Biochemist: This site sets a mixed chemical problem. Much of it is loop, with greasy side chains next to exposed backbone that still wants hydrogen-bond partners, and positive charge close by. A binder has to cover the grease without burying polar groups unsatisfied. The target is a non-heme iron oxygenase ferredoxin subunit from a Gemmatimonadota bacterium, and the binder is a 64-residue helical miniprotein.

Target sequence: MRLWRSSEVSRSRAAGSQSSRVRVASADEIPPDTLRAVATDVGPVVLVNLDGDIYALEDRCSHQDYPLSAGEVEDGEVECAFHGARFDVCTGRATQLPAVVPVRTFPVEVQGGEVFIRLD
Starting binder sequence: QYTLEEFVRALVLFIHERFGVFVDDTVRLYENDPEQFFRVVRNSARRHPEAFARFRRRFRAAHQ

Predicted structure:
Amino acid sequence: MRLWRSSEVSRSRAAGSQSSRVRVASADEIPPDTLRAVATDVGPVVLVNLDGDIYALEDRCSHQDYPLSAGEVEDGEVECAFHGARFDVCTGRATQLPAVVPVRTFPVEVQGGEVFIRLD
Amino acid sequence: QYTLEEFVRALVLFIHERFGVFVDDTVRLYENDPEQFFRVVRNSARRHPEAFARFRRRFRAAHQ
């Protein structure tokens, strides 16, 4: 019965793609140019909507652990509200002092209006 | 009169003093991605023009 699906699954199998994705939000909960914090098994994550594209970063400024979700997004960067550290939303790279250490990013998939991220 | 490395070393120490950033973190950024290091510096100089102007004056005076 499953031979056809087993063959198709085997052909579509990608090495290193066994990480599970988790549903963290509805896409309509995150209007353009806004941030939304979500809790996950690996800690808080901030979701950022840049012109309809959703990105996910660790919700912690690398300088002093202040939540990035309490800040603002401008010109594709998130600015920490505490000391003005900035990070590139797409890559997590530091873009303005006191940020110099990047923040972690997570792969995002939007399917059926739902936001999924991979935590590994 | 001075090398790029002398300028970067002085800049790293200035960043530590003015912004409280650990020297090792700033050095690692420069070593791993010097283009990004200077982008961070440039963005920060636009935000803090007086502090960086003072650094530049002190650096030039020390290296003539």

How far can we trust what follows?

Structural biologist: Every structure here, and every gain, loss or tie, is a computational estimate and not a measurement. On the target, the greasy stretch is Leu97, Pro98, Val100 and Val101, with Thr95 and Gln96 beside it and Arg93 supplying charge. The starting binder is our first baseline.

Biochemist: Take V21L, L29W, N43H and F52V together, spread over a loop and helices 2, 3 and 4. Would you keep that variant or drop it?

Structural biologist: Drop it; predicted binding suffers badly, and the baseline stands. In the baseline, Val21 rests on the target's Pro98 and Val100, Leu29 covers Val100, and Asn43 hydrogen-bonds to the backbone of Thr95. Phe52 only grazes Leu97. The variant's model is too uncertain to show what replaces these contacts, and four simultaneous changes leave no single one to blame.

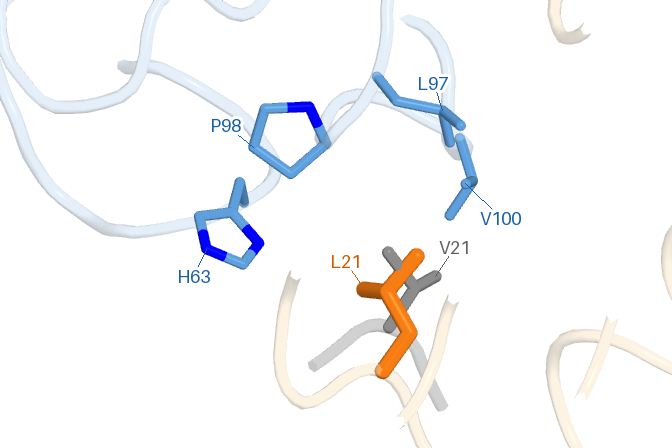
The V21L substitution, with the old side chain in gray, the new one in orange, and target residues His63, Leu97, Pro98 and Val100 in blue. Here and below, any dashes link polar atoms that lie close in one sampled model; the text goes by what most predictions agree on, which may be fewer bonds.

Biochemist: Say we engineered I15Y into helix 1 of the binder. Gain, loss, or no real change in binding?

Structural biologist: Loss, and a large one by prediction, so Ile15 stays. It lies against the target's Leu97, one aliphatic side chain on another. Tyr is bulkier and brings a polar hydroxyl, which probably suits that spot less well, though the variant's pose is too unsure to confirm it.

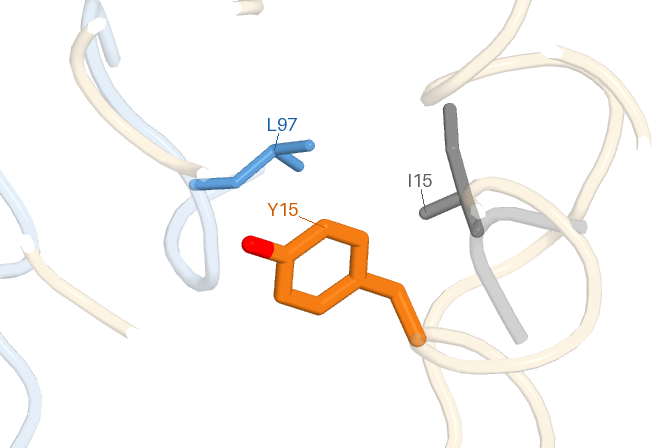
The I15Y substitution beside target residue Leu97.

Biochemist: Could you advise me whether R47D, in helix 3, weakens or strengthens the grip on the target?

Structural biologist: It weakens it, according to the predictions, and the baseline keeps Arg47. That residue forms a salt bridge with the target's Glu79 and lies along Gln96, although Arg86, another positive charge, is also near. Asp would set negative against negative at Glu79, a likely reason for the loss. No dependable contacts can be read for Asp47 itself.

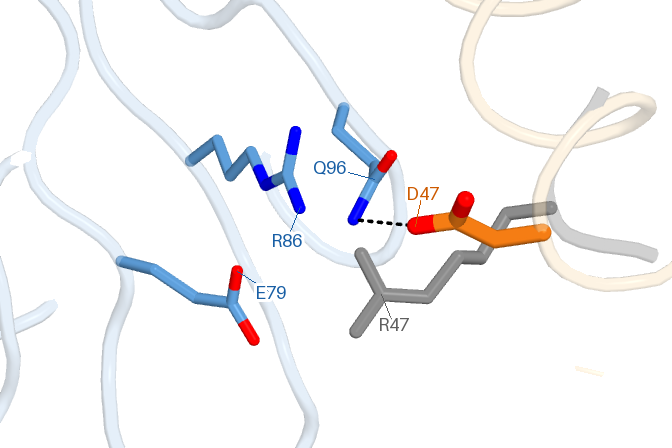
The R47D substitution, with target residues Glu79, Arg86 and Gln96.

Biochemist: L29H, in helix 2: would you keep the variant or drop it?

Structural biologist: Drop it; the computed binding falls sharply, and Leu29 remains. Leu29 covers the target's Val100. His is more polar, so it is probably a poorer partner for that aliphatic surface. The model doesn't settle on a position for it.

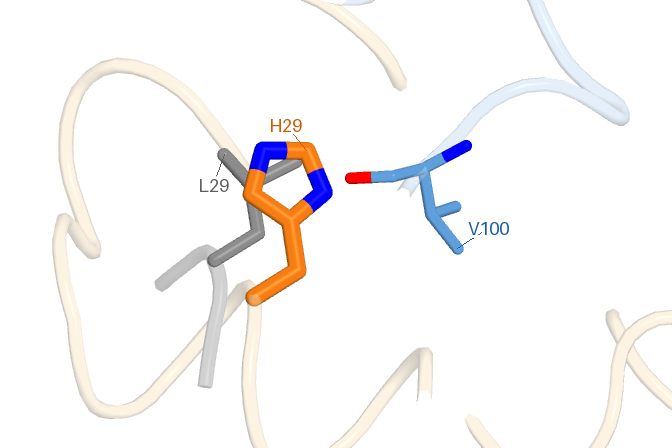
The L29H substitution beside target residue Val100.

Biochemist: Now V40M, in helix 3. Gain, loss, or no real change?

Structural biologist: A large predicted loss, so the baseline is unchanged. Val40 sits over the target's Thr95, Gln96 and Leu97. Met is also nonpolar but longer, so the likely trouble is fit, not greasiness. That remains an inference, because the variant's interface is poorly defined.

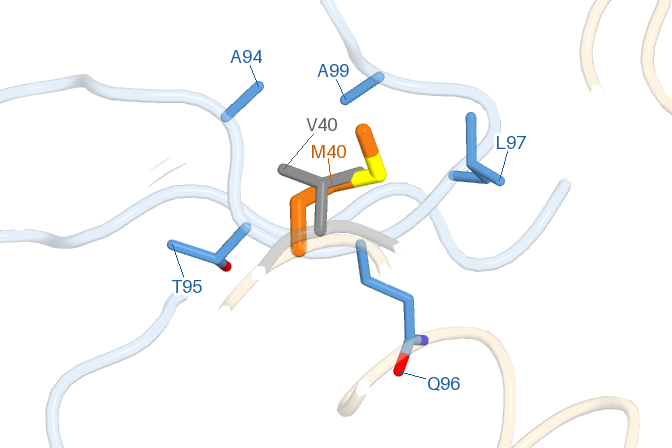
The V40M substitution, with target residues Ala94, Thr95, Gln96, Leu97 and Ala99.

Biochemist: Does S44G, also in helix 3, weaken or strengthen the binder's grip?

Structural biologist: The predictions say it weakens it, and Ser44 stays. Its side chain hydrogen-bonds to the backbone of the target's Leu97 and also touches that residue. Gly has no side chain with which to make that bond, which probably accounts for the loss, even though the new pose can't be read with confidence.

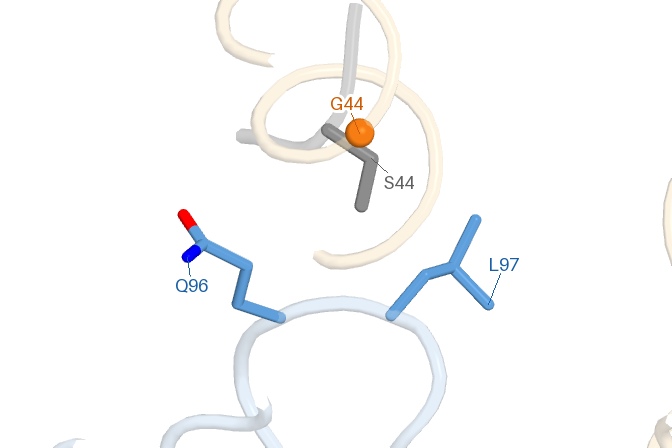
The S44G substitution, with target residues Gln96 and Leu97.

Biochemist: Would you keep or drop D25M, in helix 2?

Structural biologist: Drop it; binding is predicted to suffer, and Asp25 is retained. Asp25 lies against the target's Val101. On greasiness alone, Met might seem the better neighbor for a valine, so the contacts don't explain this result, and the variant's uncertain model offers no further clue.

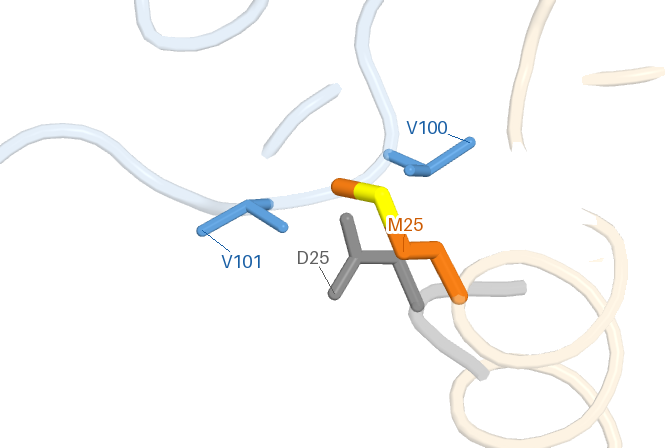
The D25M substitution, with target residues Val100 and Val101.

Biochemist: Say we engineered T26V into helix 2. Gain, loss, or no real change?

Structural biologist: Gain, by prediction, so T26V is carried forward and the variant becomes the baseline. The contacts don't show why. Thr26 makes only slight contact with the target's Val100, and so does Val26. Elsewhere, the salt bridge between the binder's Asp33 and the target's Arg93 even disappears from the model.

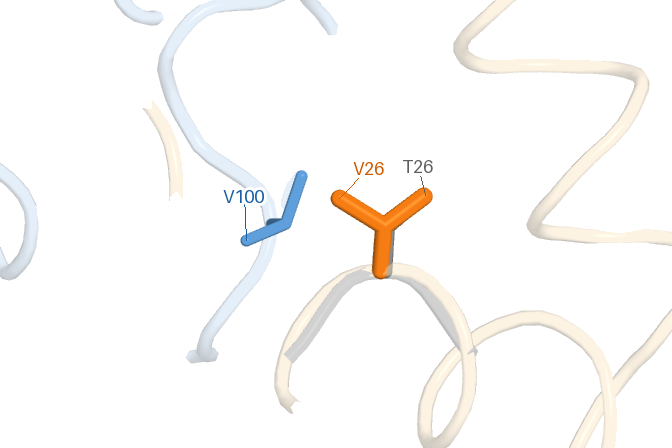
The T26V substitution near target residue Val100, with the old binder laid onto the new pose.

Biochemist: With T26V in place, does V40S weaken or strengthen the grip?

Structural biologist: It weakens it greatly in the predictions, so Val40 stays. Ser40 does hydrogen-bond to the backbone of the target's Ala94 and Thr95, but it keeps side-chain packing only on Thr95, giving up Gln96 and Leu97. The binder also shifts: Phe19 reaches Pro98, Gln36 reaches Thr95, and the Asp33 to Arg93 salt bridge returns. Those gains apparently don't make up for a smaller, more polar side chain at this spot.

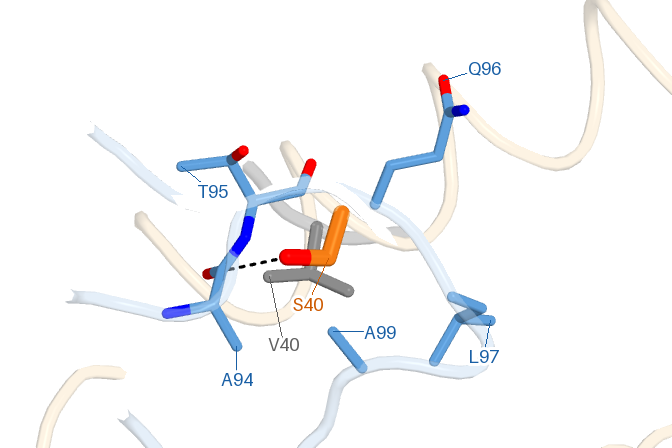
The V40S substitution, with target residues Ala94, Thr95, Gln96, Leu97 and Ala99.

Biochemist: Back to position 47 with R47Q. Keep it or drop it?

Structural biologist: Drop it; modelled binding suffers, and Arg47 holds its place. Gln47 loses the salt bridge with the target's Glu79 and has only a faint touch on Gln96. The Asp33 to Arg93 salt bridge reappears without rescuing the variant. A neutral side chain can't replace the charge pairing at Glu79, which is the probable cause.

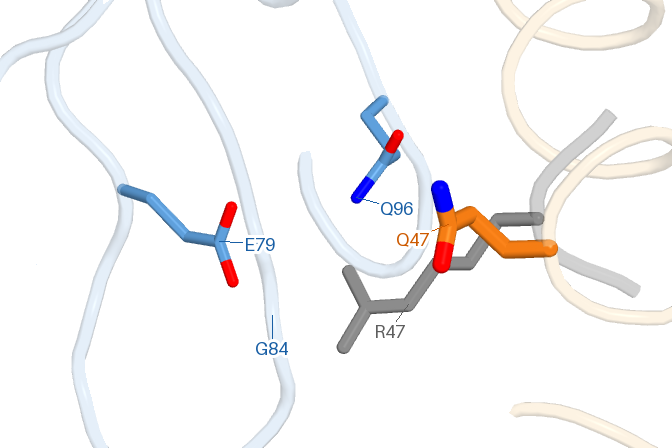
The R47Q substitution, with target residues Glu79, Gly84 and Gln96.

Biochemist: And R47K: gain, loss, or no real change?

Structural biologist: No real change is predicted, so the baseline keeps Arg47. Lys47 preserves both the salt bridge with the target's Glu79 and the packing on Gln96, while Asp33 regains its bridge to Arg93. Having the same positive charge probably lets Lys stand in for Arg.

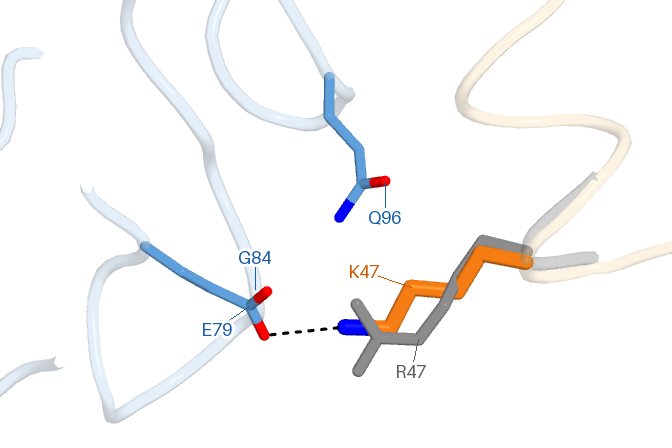
The R47K substitution, with target residues Glu79, Gly84 and Gln96.

Biochemist: Next, a group: E5Y and R9Y in helix 1, E31Y in helix 2, and Q36N in helix 3. Does it weaken or strengthen the grip?

Structural biologist: Neither; the predicted grip is essentially unchanged, and none of the four is carried forward. Glu5 loses its packing on the target's Met1, while Arg9 and Glu31 lose light touches around Leu3 and Trp4. Asn36 keeps what Gln36 had: packing on Arg93 and a side-chain hydrogen bond to the backbone of Ala94. The contacts near the target's N-terminus may therefore matter little, though effects within the group could also cancel.

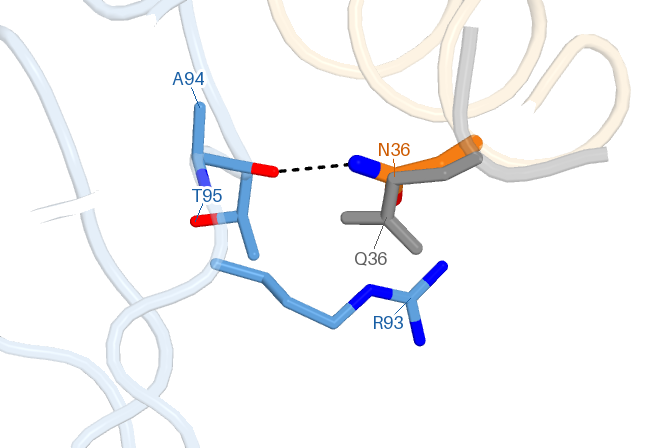
The Q36N substitution, with target residues Arg93, Ala94 and Thr95.

Biochemist: V8P, in helix 1: keep or drop?

Structural biologist: Drop it; binding is expected to suffer, and Val8 remains. Pro8 loses the packing on the target's Leu3, and Arg47 no longer packs on Gln96. In return, Asp33 pairs with Arg93 and Gln36 hydrogen-bonds to that same arginine. Proline tends to disrupt a helix, which may cost more than these contacts return.

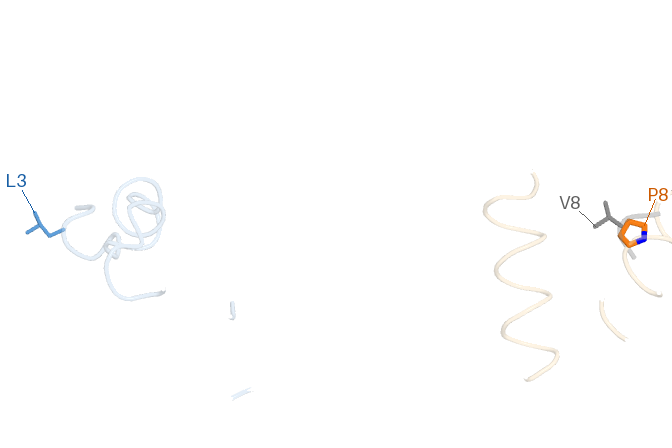
The V8P substitution beside target residue Leu3.

Biochemist: Say we combined E5Y and R9Y in helix 1 with V27T in helix 2 and V40F in helix 3. Gain, loss, or no real change?

Structural biologist: Loss, in the predictions, and the baseline stands. Phe40 still covers the target's Thr95, Gln96 and Leu97, and adds Ala94. But the binder shifts. Val21 loses Pro98, Gln36 trades its bond to the backbone of Ala94 for one to Arg93, and the contacts of Glu5, Arg9 and Val27 with the target's N-terminal residues vanish. Phe19 gains Pro98, and His48 gains a hydrogen bond to the backbone of Leu97. The larger Phe40 may force the shift, but no variant here separates it from the other three.

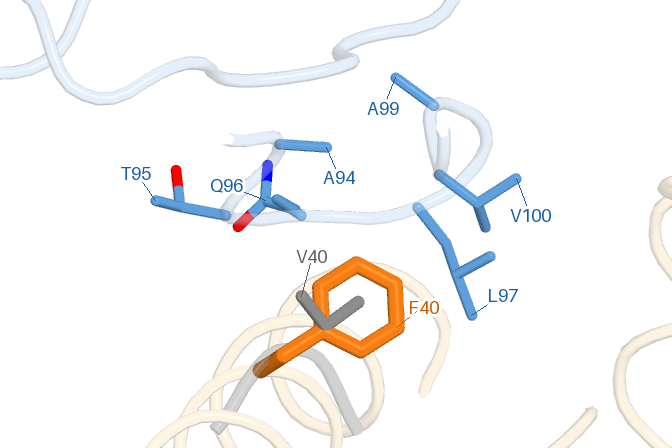
The V40F substitution, with target residues Ala94, Thr95, Gln96, Leu97, Ala99 and Val100.

Biochemist: Does V21I, in the loop after helix 1, weaken or strengthen the grip?

Structural biologist: It weakens it severely, by prediction, so Val21 is kept. Yet Ile21 touches the same two target residues, Pro98 and Val100, and Asp33 regains its bridge to Arg93. The contact list doesn't explain so large a drop. At most, it hints that the slightly larger side chain fits less comfortably.

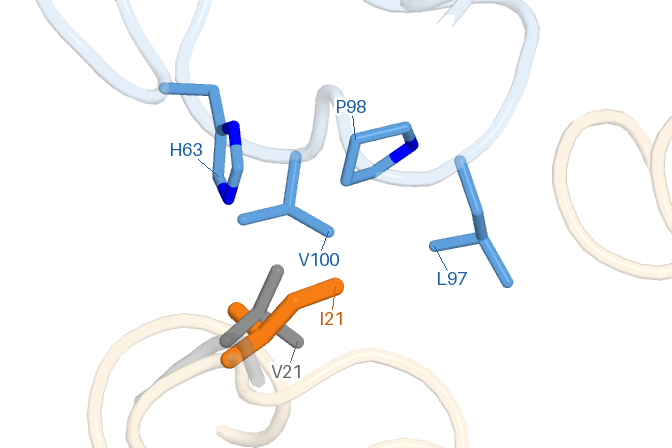
The V21I substitution, with target residues His63, Leu97, Pro98 and Val100.

Biochemist: H48W, in the loop after helix 3: would you keep it or drop it?

Structural biologist: Keep it; predicted binding improves, and this variant, with T26V and H48W, is the new baseline. His48 has no lasting contact with the target. Trp48 lies against Gly84, Gln96 and Leu97, so a broad aromatic surface now covers ground left open before. That is the likely source of the gain.

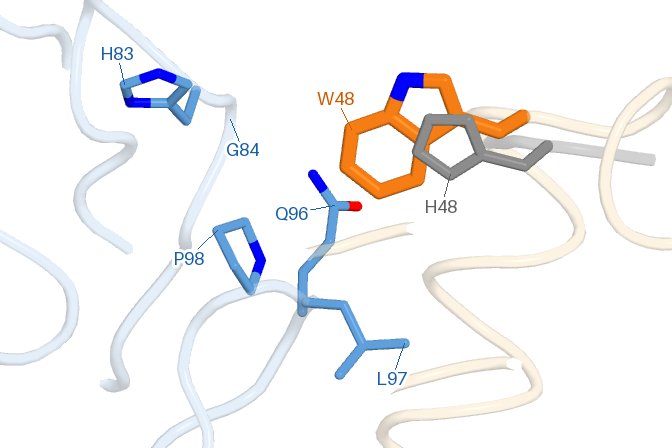
The H48W substitution, with target residues His83, Gly84, Gln96, Leu97 and Pro98.

Biochemist: Say we add G20Q and F22D in the loop after helix 1, with L29F and Y30F in helix 2. Gain, loss, or no real change?

Structural biologist: Gain, by prediction, and all four join the baseline. Gln20 and its neighbor Phe19 both form hydrogen bonds to the target's His63 through their own backbones. Phe19 also reaches Pro98, and Phe29 covers Ala94 as well as Val100, where Leu29 had only the latter. Positions 22 and 30 make no lasting target contact before or after. The larger nonpolar surface at 29 may help, but the four changes came together, so the credit can't be divided.

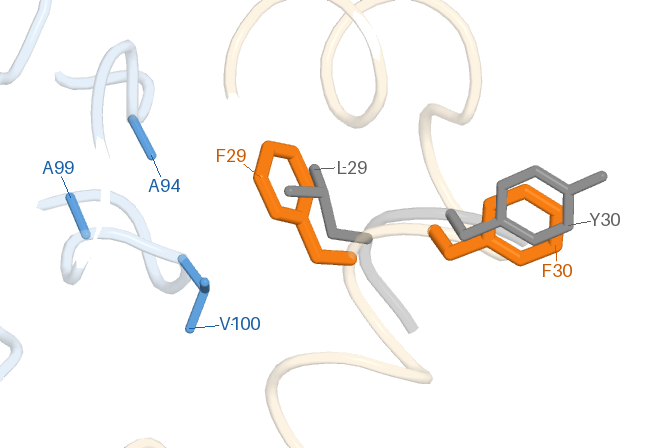
The L29F and Y30F substitutions, with target residues Ala94, Ala99 and Val100.

Biochemist: Does R39V, in helix 3, weaken or strengthen the grip?

Structural biologist: Neither; the grip is essentially unchanged in the predictions, so Arg39 stays. Arg39 sits near the target's Arg93, like charge by like charge. Val39 removes that and lightly touches Thr95, while Val40 picks up Ala94. Relieving the repulsion might have been expected to help, but evidently it counts for little here.

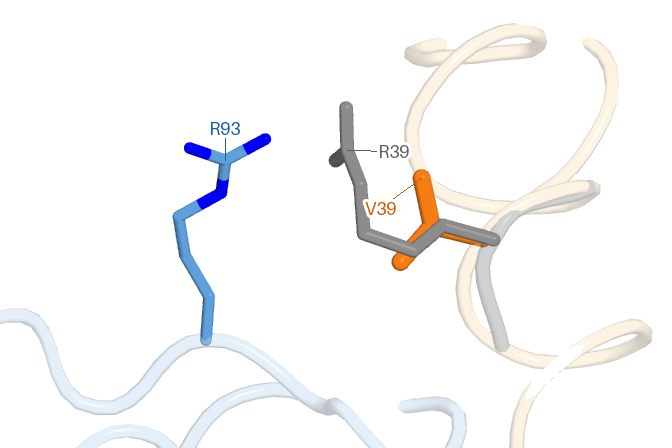
The R39V substitution beside target residue Arg93.

Biochemist: So which design comes out on top?

Structural biologist: The one carrying T26V, H48W, G20Q, F22D, L29F and Y30F. Its predicted binding is far better than the starting design's, and its modelled interface is confident.

Best design sequence: QYTLEEFVRALVLFIHERFQVDVDDVVRFFENDPEQFFRVVRNSARRWPEAFARFRRRFRAAHQ

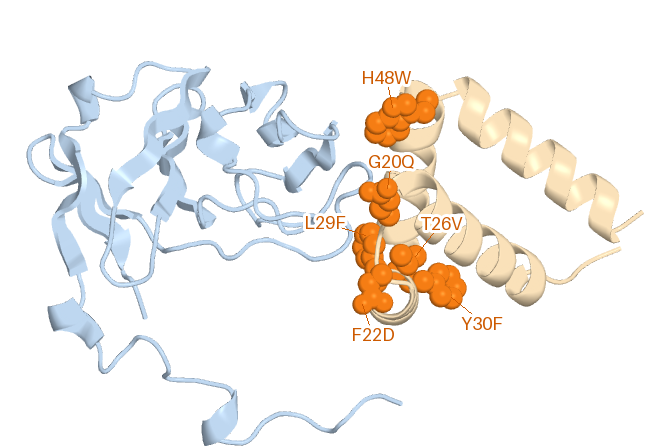
The whole final complex, with the target in pale blue, the binder in pale orange, and the side chains that differ from the start as orange spheres.

Biochemist: What, then, does this target want from a binder?

Structural biologist: The predictions favor close-fitting nonpolar side chains over the loop from Ala94 to Val101. Keep Ile at 15, and Val at both 21 and 40. At 40, Met and Ser each fail alone, and Phe fails within a group. At 21, even Ile does badly. Position 29 wants a nonpolar side chain: His fails, and Phe arrives in a successful group, though Trp sits in a failed one. Trp48 adds useful aromatic cover over Gln96 and Leu97.

Biochemist: And the polar positions?

Structural biologist: Keep Ser44 for the backbone of Leu97. Asn43 bonds to the backbone of Thr95, but it was changed only within a failed group, so its own weight is unknown. Position 47 favors a positive charge: Lys matches Arg, while Gln and Asp lose. Some doubt remains about why, since the final model no longer shows the salt bridge to Glu79. Keep Asp25 and Val26 too, although the contacts explain neither. Avoid proline at 8, and don't count on Arg39, which Val can replace at no predicted cost. Above all, don't assume that more contacts mean better binding; several losing variants gained some.